# Mutations in a nanobody designed against PemK

The target is the growth inhibitor PemK from Sphingomonas.

Target sequence: MKRGDVVIAAARGQFTGKPRPYVVVQGDWTLELAATVTLCPITTDLFGIGRVRVPVAAAPGTGLQADSEVEIDRITTLRRSNVAQVVGALPDTVMRRINRSLKNWLDL

Starting nanobody, numbered sequentially along the chain: QVQLVESGGGSVQAGGSLRLSCAASGYTFSRYVVGWFRQAPGKEREGVAALLSLVDLIYYADSVKGRFTVSLDNAKNTVYLQMNSLKPEDTALYYCAADRPGRSSDDPVNPYAYWGQGTQVTVSA

Predicted structure:
Amino acid sequence: MKRGDVVIAAARGQFTGKPRPYVVVQGDWTLELAATVTLCPITTDLFGIGRVRVPVAAAPGTGLQADSEVEIDRITTLRRSNVAQVVGALPDTVMRRINRSLKNWLDL
Amino acid sequence: QVQLVESGGGSVQAGGSLRLSCAASGYTFSRYVVGWFRQAPGKEREGVAALLSLVDLIYYADSVKGRFTVSLDNAKNTVYLQMNSLKPEDTALYYCAADRPGRSSDDPVNPYAYWGQGTQVTVSA
Repeated sequence: MKRGDVVIAAARGQFTGKPRPYVVVQGDWTLELAATVTLCPITTDLFGIGRVRVPVAAAPGTGLQADSEVEIDRITTLRRSNVAQVVGALPDTVMRRINRSLKNWLDL
Repeated sequence: QVQLVESGGGSVQAGGSLRLSCAASGYTFSRYVVGWFRQAPGKEREGVAALLSLVDLIYYADSVKGRFTVSLDNAKNTVYLQMNSLKPEDTALYYCAADRPGRSSDDPVNPYAYWGQGTQVTVSA
């Protein structure tokens, strides 16, 4: 598991919370050591008032079957044990846009 | 106006099979997460399976892996649960549940907005 991976996770375990796709936004240096992982959700809900979204086109390498958006303003941290599997990775071009949006969202 | 209707429940002897159906109106399964749940008398409701259409994946509870299969018929807008090698412990009221369309998928507390009324499955020894 590394930064940019698309993973399936659920906040409270697979069937207590709804499993859904996220992108890993945590730096690789800490992922093997940390008990938690920092993620942004991915959704096909293409509207949301007051939200920061980064579009992602469906592509074979992403694991996503439809055009989606990364919810930057919904950045969250989950237990690593709540990550079920890696299904793909986002392209570097998309990750660079995510990086810029995260900097803007967090005023960095 | 979203309605989910389960059908296909019934009584069967152990080792038998049943196929449950969940037909939707006012909702399109192919874009969202659909779950199958069950509740036995005196027990908490538990997840059985989840279909994640965005990533083309299906998750199963450990207790049903290899015995139960989820499928989707897009033309009929119906999700199926094929249950094979049934055991008495599979006896429960079975529900389908669906994610909320047109809303954020990030509600960590209440994952499913729509629920069917359930269909009873009874497995005798």

All structures and binding effects here are model predictions, so experiments might show something different.

## Methionine in place of Leu52 and isoleucine in place of Asp106

In the starting binder, Leu52 of CDR2 rests against target Ile8 and Pro19, while Asp106 of CDR3 forms a salt bridge with target Arg74. With methionine and isoleucine in their respective places, computed binding goes down sharply. No reliable complex emerges. A more flexible side chain at 52 or the lost charge at 106 could be responsible, and the variant does not separate them.

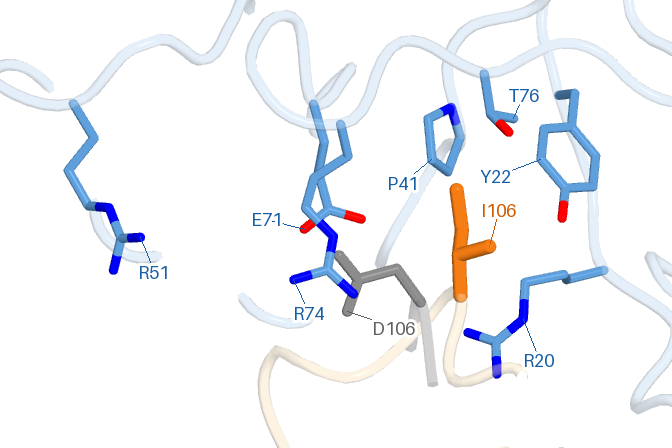
Isoleucine in place of Asp106, with the old side chain gray, the new one orange and target residues, including Arg20, Glu71 and Arg74, blue. In every panel, a dashed line is a polar contact in that particular model; a bond that most other predictions lack is treated as absent in the text.

## Serine in place of Tyr59

Tyr59 in CDR2 contacts target Ile8, Gln14 and Ala84 and hydrogen-bonds to Gln85. The serine variant is a poorer predicted binder than the starting design. Its placement on the target is uncertain, but serine is probably too small and polar to replace the ring's nonpolar surface.

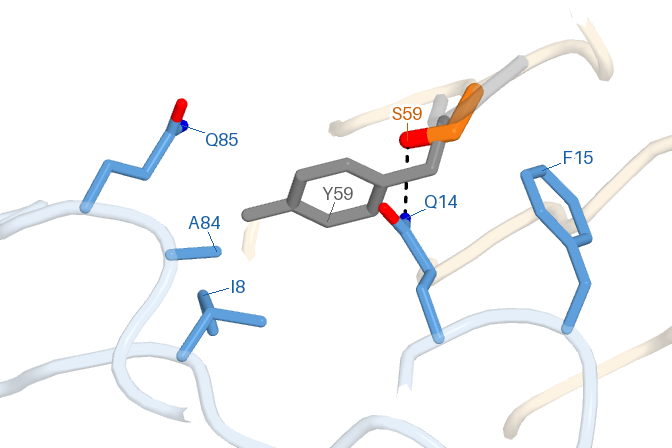
Serine in place of Tyr59, with target Ile8, Gln14, Phe15, Ala84 and Gln85.

## Proline in place of Tyr112

Tyr112 in CDR3 lies against target Lys18. Predicted binding is greatly reduced with proline here, and the starting design remains the running best. The variant has no well-defined bound position. An aromatic ring makes a good partner for the long lysine side chain, and its removal is a likely cause.

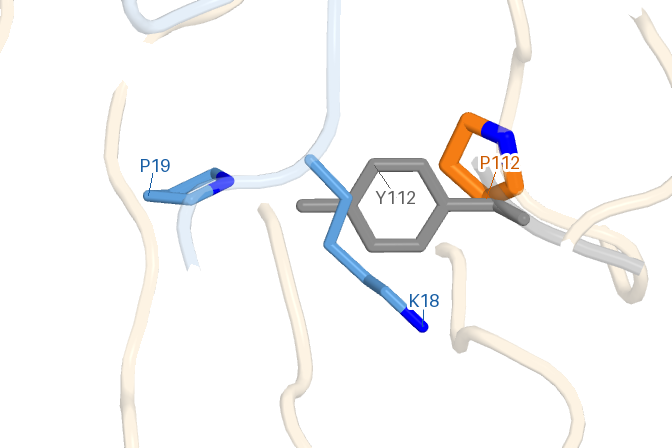
Proline in place of Tyr112, overlaid on the earlier design's pose, with target Lys18 and Pro19.

## Isoleucine in place of Tyr59 and aspartate in place of Ser104

Isoleucine replaces the CDR2 tyrosine that touches target Ile8, Gln14, Ala84 and Gln85, and aspartate replaces a CDR3 serine that only grazes target Glu71 and Arg74. Computed binding goes up, and both mutations enter the running best.

Ile59 settles against target Phe15 and Pro19, and binder Val55 gains a contact with target Val87. Asp104 has no consistent partner. The new hydrophobic packing is a plausible explanation, although neither mutation can be credited alone.

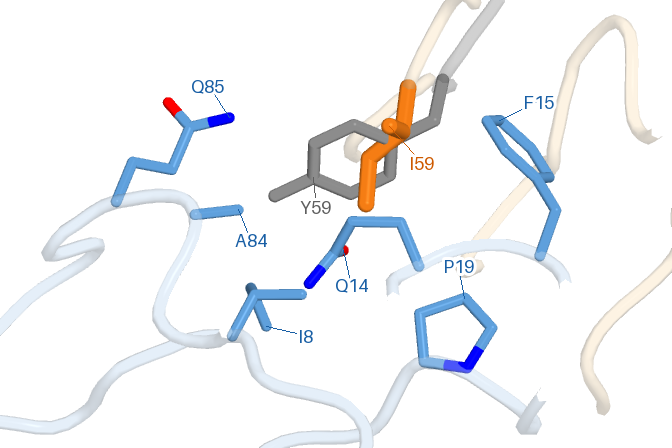
Isoleucine in place of Tyr59, with target residues including Ile8, Phe15, Pro19 and Gln85.

## Isoleucine in place of Leu52

Binder Leu52, which touches target Ile8 and Pro19, is exchanged for its isomer. Predicted binding is essentially unchanged, and the running best keeps leucine. Ile52 reaches the same two residues, suggesting that in this setting either shape supplies similar nonpolar packing.

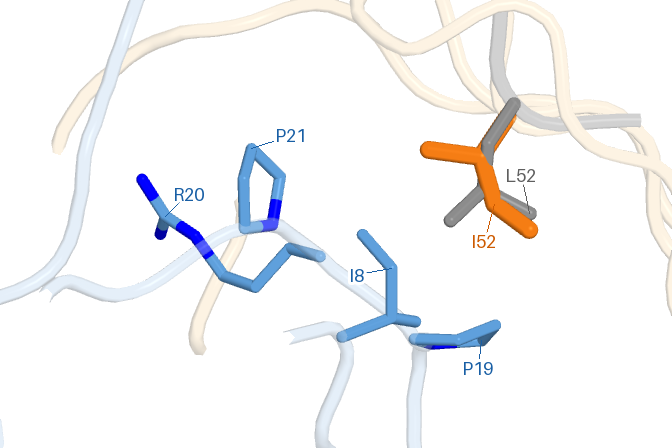
Isoleucine in place of Leu52, with target Ile8, Pro19, Arg20 and Pro21.

## Leucine in place of Asp99

Asp99 in CDR3 sits against target Lys18 and forms a salt bridge with it. The leucine variant is far inferior by the score and is set aside. It cannot be placed reliably on the target. Leucine is similar in shape to aspartate but uncharged, so it probably leaves the lysine's positive charge uncompensated at the interface.

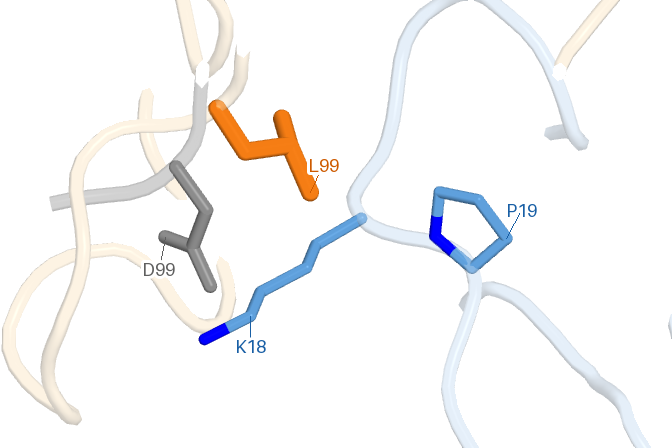
Leucine in place of Asp99, with target Lys18 and Pro19.

## Isoleucine in place of Pro101

Pro101 in CDR3 makes no lasting contact with the target. Isoleucine here gives a better predicted binder, which becomes the running best.

Ile101 meets target Pro21, which binder Val55 no longer touches. Binder Leu52 gains a contact with target Arg20, and framework Ala61 gains one with target Phe15. Binder Pro111 trades its packing against target Gly17 for a backbone hydrogen bond to Lys18. The benefit may come from the added nonpolar contact, from freeing the loop of proline's backbone constraint, or from both.

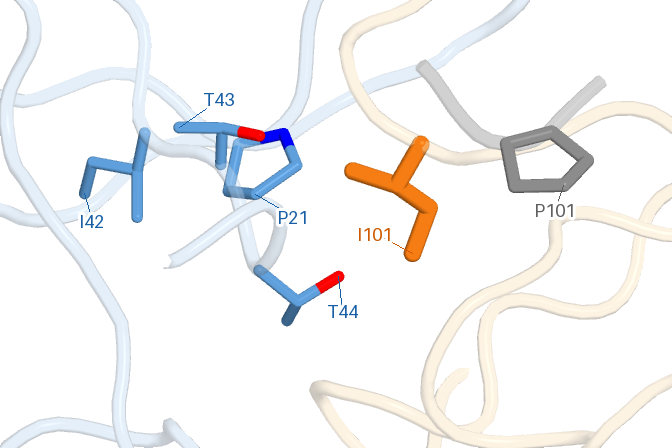
Isoleucine in place of Pro101, with the earlier binder overlaid on the new pose beside target Pro21, Ile42, Thr43 and Thr44.

## Lysine in place of Arg103 and arginine in place of Tyr112

Both mutations affect CDR3 residues around target Lys18. Arg103 makes a backbone hydrogen bond to it while holding a like charge nearby, and Tyr112 leans against it. Predicted binding is strongly reduced, and neither mutation is kept. The bound arrangement is unresolved. Arginine at 112 removes the ring and may repel the lysine, though the change at 103 could also contribute.

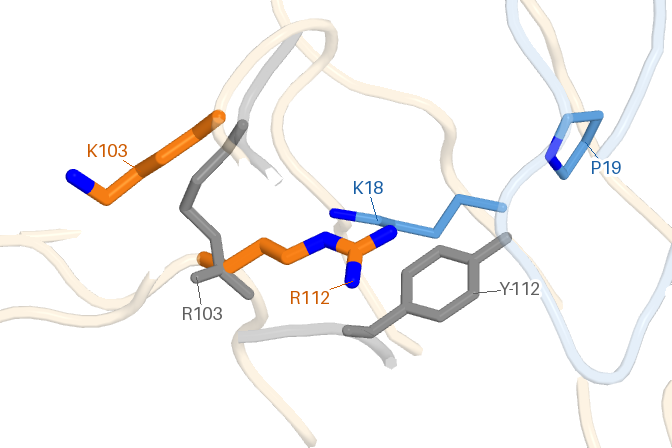
Lysine in place of Arg103 and arginine in place of Tyr112, overlaid on the earlier design's pose, with target Lys18 and Pro19.

## Glutamine in place of Leu52

In the running best, Leu52 contacts target Ile8, Pro19 and Arg20. With glutamine, computed binding goes down. Gln52 hydrogen-bonds to the backbone of target Pro19, and binder Ala50 now touches that proline, but the leucine's packing is gone. The polar bond apparently does not repay the loss of hydrophobic contact.

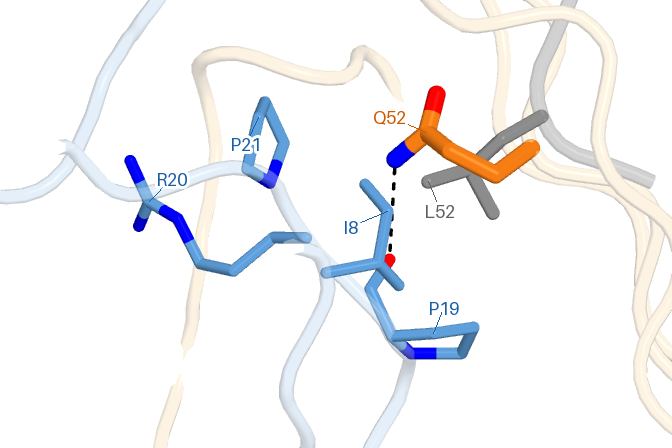
Glutamine in place of Leu52, with target Ile8, Pro19, Arg20 and Pro21.

## Glutamate in place of Asp104

Binder Asp104, unpaired when first introduced, forms a salt bridge with target Arg74 in the running best. Lengthening it to glutamate leaves predicted binding about the same, so aspartate stays. Glu104 makes the same salt bridge, and the flexible arginine presumably accommodates either length.

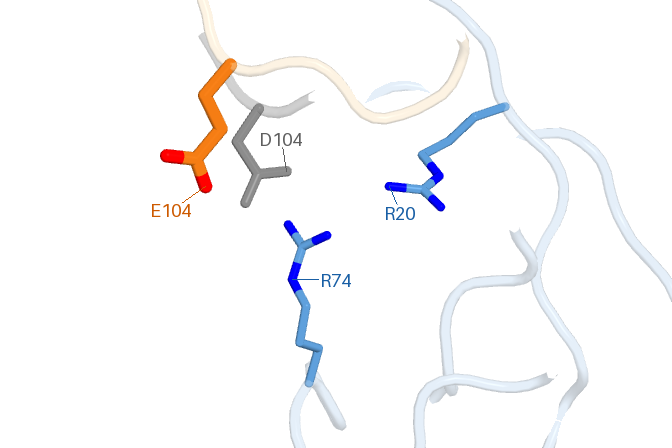
Glutamate in place of Asp104, with target Arg20 and Arg74.

## Phenylalanine in place of Leu52

This mutation puts an aromatic ring where binder Leu52 meets target Ile8, Pro19 and Arg20. The result is a much poorer predicted binder, with no dependable pose. Phenylalanine is hydrophobic too, so the likely difficulty is fitting its larger, rigid ring into the space.

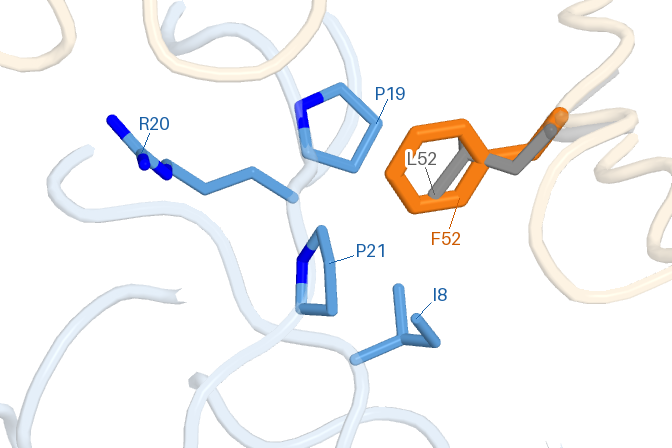
Phenylalanine in place of Leu52, with target Ile8, Pro19, Arg20 and Pro21.

## Asparagine in place of Tyr112

A short amide replaces the binder ring that flanks target Lys18. Computed binding goes down steeply, and the geometry of the complex is uncertain. Asparagine lacks proline's backbone restriction yet also fares badly, which points to loss of the tyrosine side chain as the shared cause.

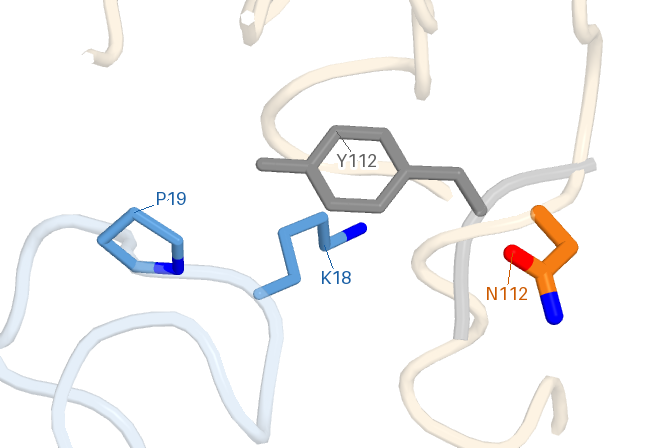
Asparagine in place of Tyr112, with target Lys18 and Pro19.

## Threonine in place of Val55

Val55 in CDR2 touches target Ile8 and Val87, and threonine exchanges one of its methyl groups for a hydroxyl. The variant is inferior by the score. Thr55 keeps both contacts, and binder Ile59 adds one with target Gln14, so the contacts alone do not explain the decline. Placing a hydroxyl against nonpolar side chains may carry a desolvation cost.

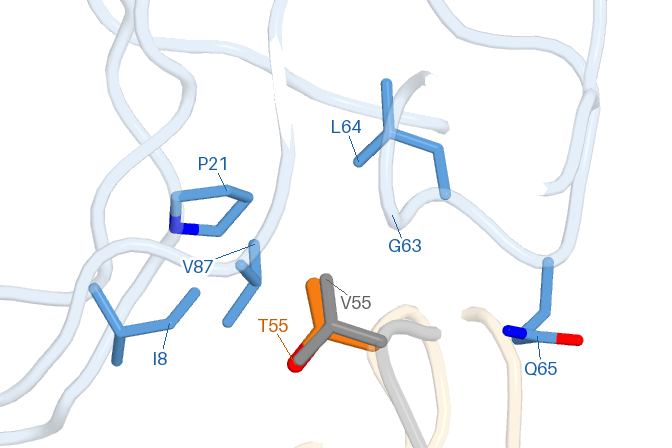
Threonine in place of Val55, with target residues including Ile8, Pro21 and Val87.

## Tryptophan in place of Asp56

Asp56 in CDR2 rests on target Gln65. Predicted binding is reduced with tryptophan, and the running best stands. Trp56 still touches Gln65, binder Arg31 gains a salt bridge with target Asp45, and binder Ile59 reaches target Gln14. These gains do not account for the outcome. The large ring may remain mostly exposed, or aspartate may better support the loop's shape.

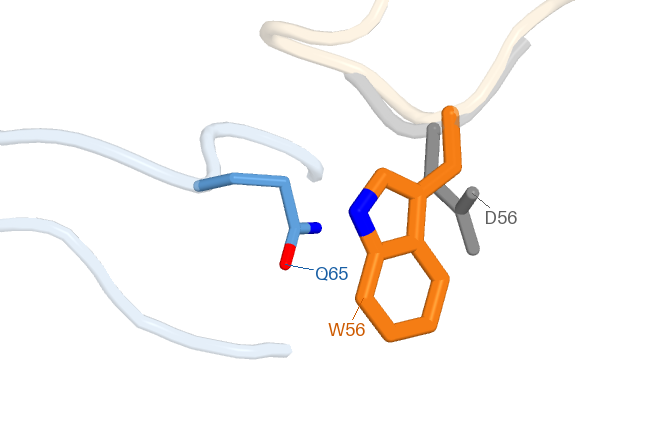
Tryptophan in place of Asp56, with target Gln65.

## Lysine in place of Leu52

Lysine brings a positive charge to the site where binder Leu52 contacts target Ile8, Pro19 and Arg20. By the score, this variant is far inferior to the running best. No convincing complex is obtained. Burying a charge against nonpolar residues, near a target arginine, is probably costly.

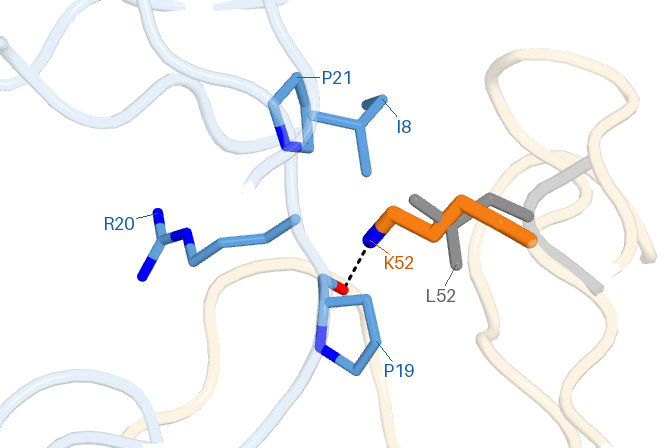
Lysine in place of Leu52, with target Ile8, Pro19, Arg20 and Pro21.

## Leucine in place of both Asp99 and Ile101

In CDR3, Asp99 pairs with target Lys18 and Ile101 lies on target Pro21. When both become leucine, predicted binding is greatly reduced. The binder's position is ill defined. Leucine at 99 has already caused a large loss by itself, so the missing salt bridge may be explanation enough, and the effect of leucine at 101 remains unknown.

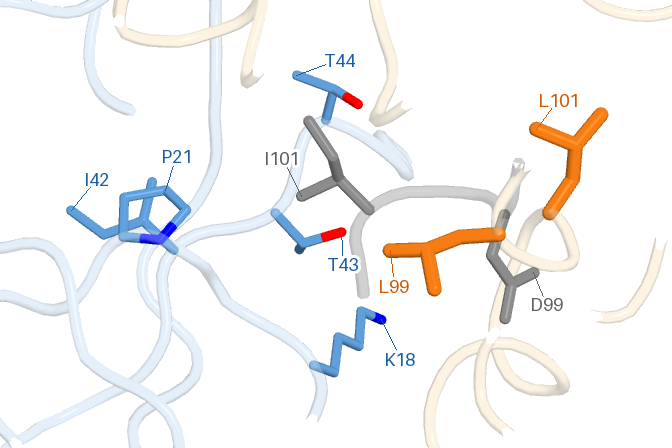
Leucine in place of both Asp99 and Ile101, with target residues including Lys18 and Pro21.

## Isoleucine in place of Leu52, with Ile101 present

The isomer exchange recurs in a binder that now carries Ile101 and whose Leu52 touches target Arg20 as well as Ile8 and Pro19. The variant is superior by the score and becomes the running best.

Ile52 contacts Ile8 and Pro19 but not Arg20. Binder Ile59 picks up contacts with target Gln14 and Phe15, and a backbone hydrogen bond to target Lys18 passes from binder Pro111 to Arg100. Because the same mutation is neutral with Pro101, its benefit probably depends on how Ile101 seats the loops on the target.

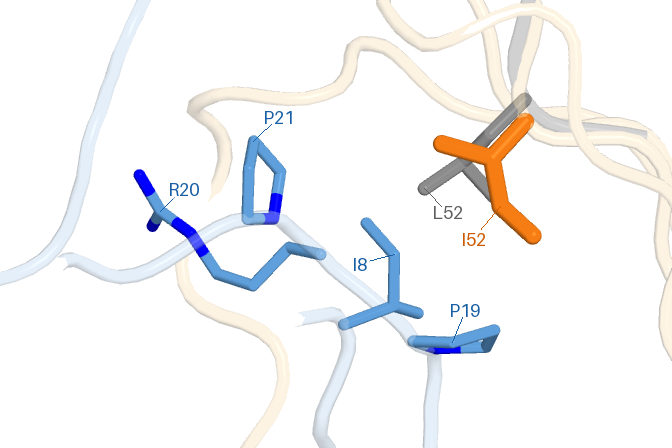
Isoleucine in place of Leu52, with target Ile8, Pro19, Arg20 and Pro21.

## Phenylalanine in place of Asp107 and serine in place of Tyr112

Within CDR3, Asp107 has no regular target partner, whereas Tyr112 lies along target Lys18. Adding a ring at 107 while removing the one at 112 yields a much poorer predicted binder, and neither mutation is retained.

Phe107 now touches Lys18, and Ser112 makes no stable contact. Binder Asp106 gains packing and a salt bridge with target Arg12, while binder Ala61 and Pro111 lose target Phe15 and Gly17, respectively. A ring at 107 seems unable to stand in for Tyr112, although the two mutations are not tested separately.

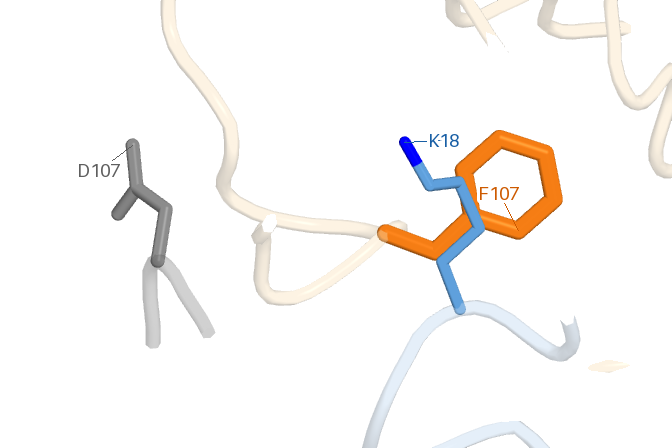
Phenylalanine in place of Asp107, with the earlier binder overlaid on the new pose beside target Lys18.

## The final design and what the predictions favor

The overall best design has isoleucine in place of Leu52, Tyr59 and Pro101, and aspartate in place of Ser104. It is a far better predicted binder than the starting design, and its interface is modelled with moderate confidence.

Final sequence: QVQLVESGGGSVQAGGSLRLSCAASGYTFSRYVVGWFRQAPGKEREGVAALISLVDLIIYADSVKGRFTVSLDNAKNTVYLQMNSLKPEDTALYYCAADRIGRDSDDPVNPYAYWGQGTQVTVSA

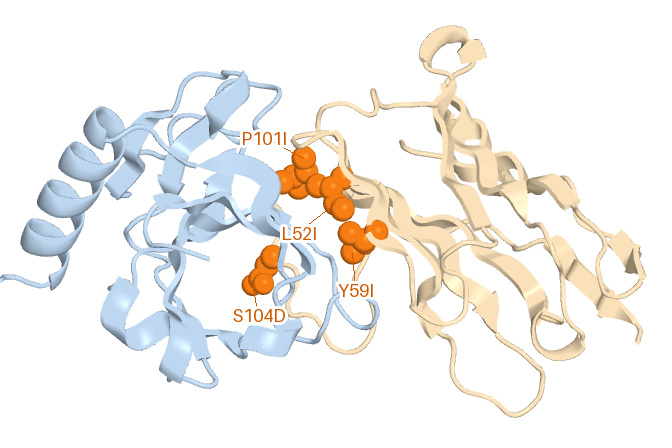
The whole final complex, with the target pale blue, the binder pale orange and the side chains that differ from the start as orange spheres.

The predictions favor a binder whose CDR3 surrounds target Lys18, with an acidic side chain at 99, tyrosine at 112 and backbone hydrogen bonds from 100 and 103. Every variant that replaces Asp99 or Tyr112 suffers a large loss in computed binding.

They also favor branched aliphatic side chains over the target's nonpolar surface: binder Ile52 on Ile8 and Pro19, Val55 on Ile8 and Val87, Ile59 on Phe15 and Pro19, and Ile101 on Pro21. The support for Ile59 is shared with Asp104, which has no persistent contact in the final model and where glutamate does about as well. Binder Leu54, never varied, adds packing on target Thr44, Leu64 and Ala66 and a backbone hydrogen bond with Gln65.

The changes to avoid, by these predictions, are polar, charged or aromatic residues at 52, a hydroxyl at 55, tryptophan at 56, a small polar residue at 59, and removal of the charge at 99 or the ring at 112.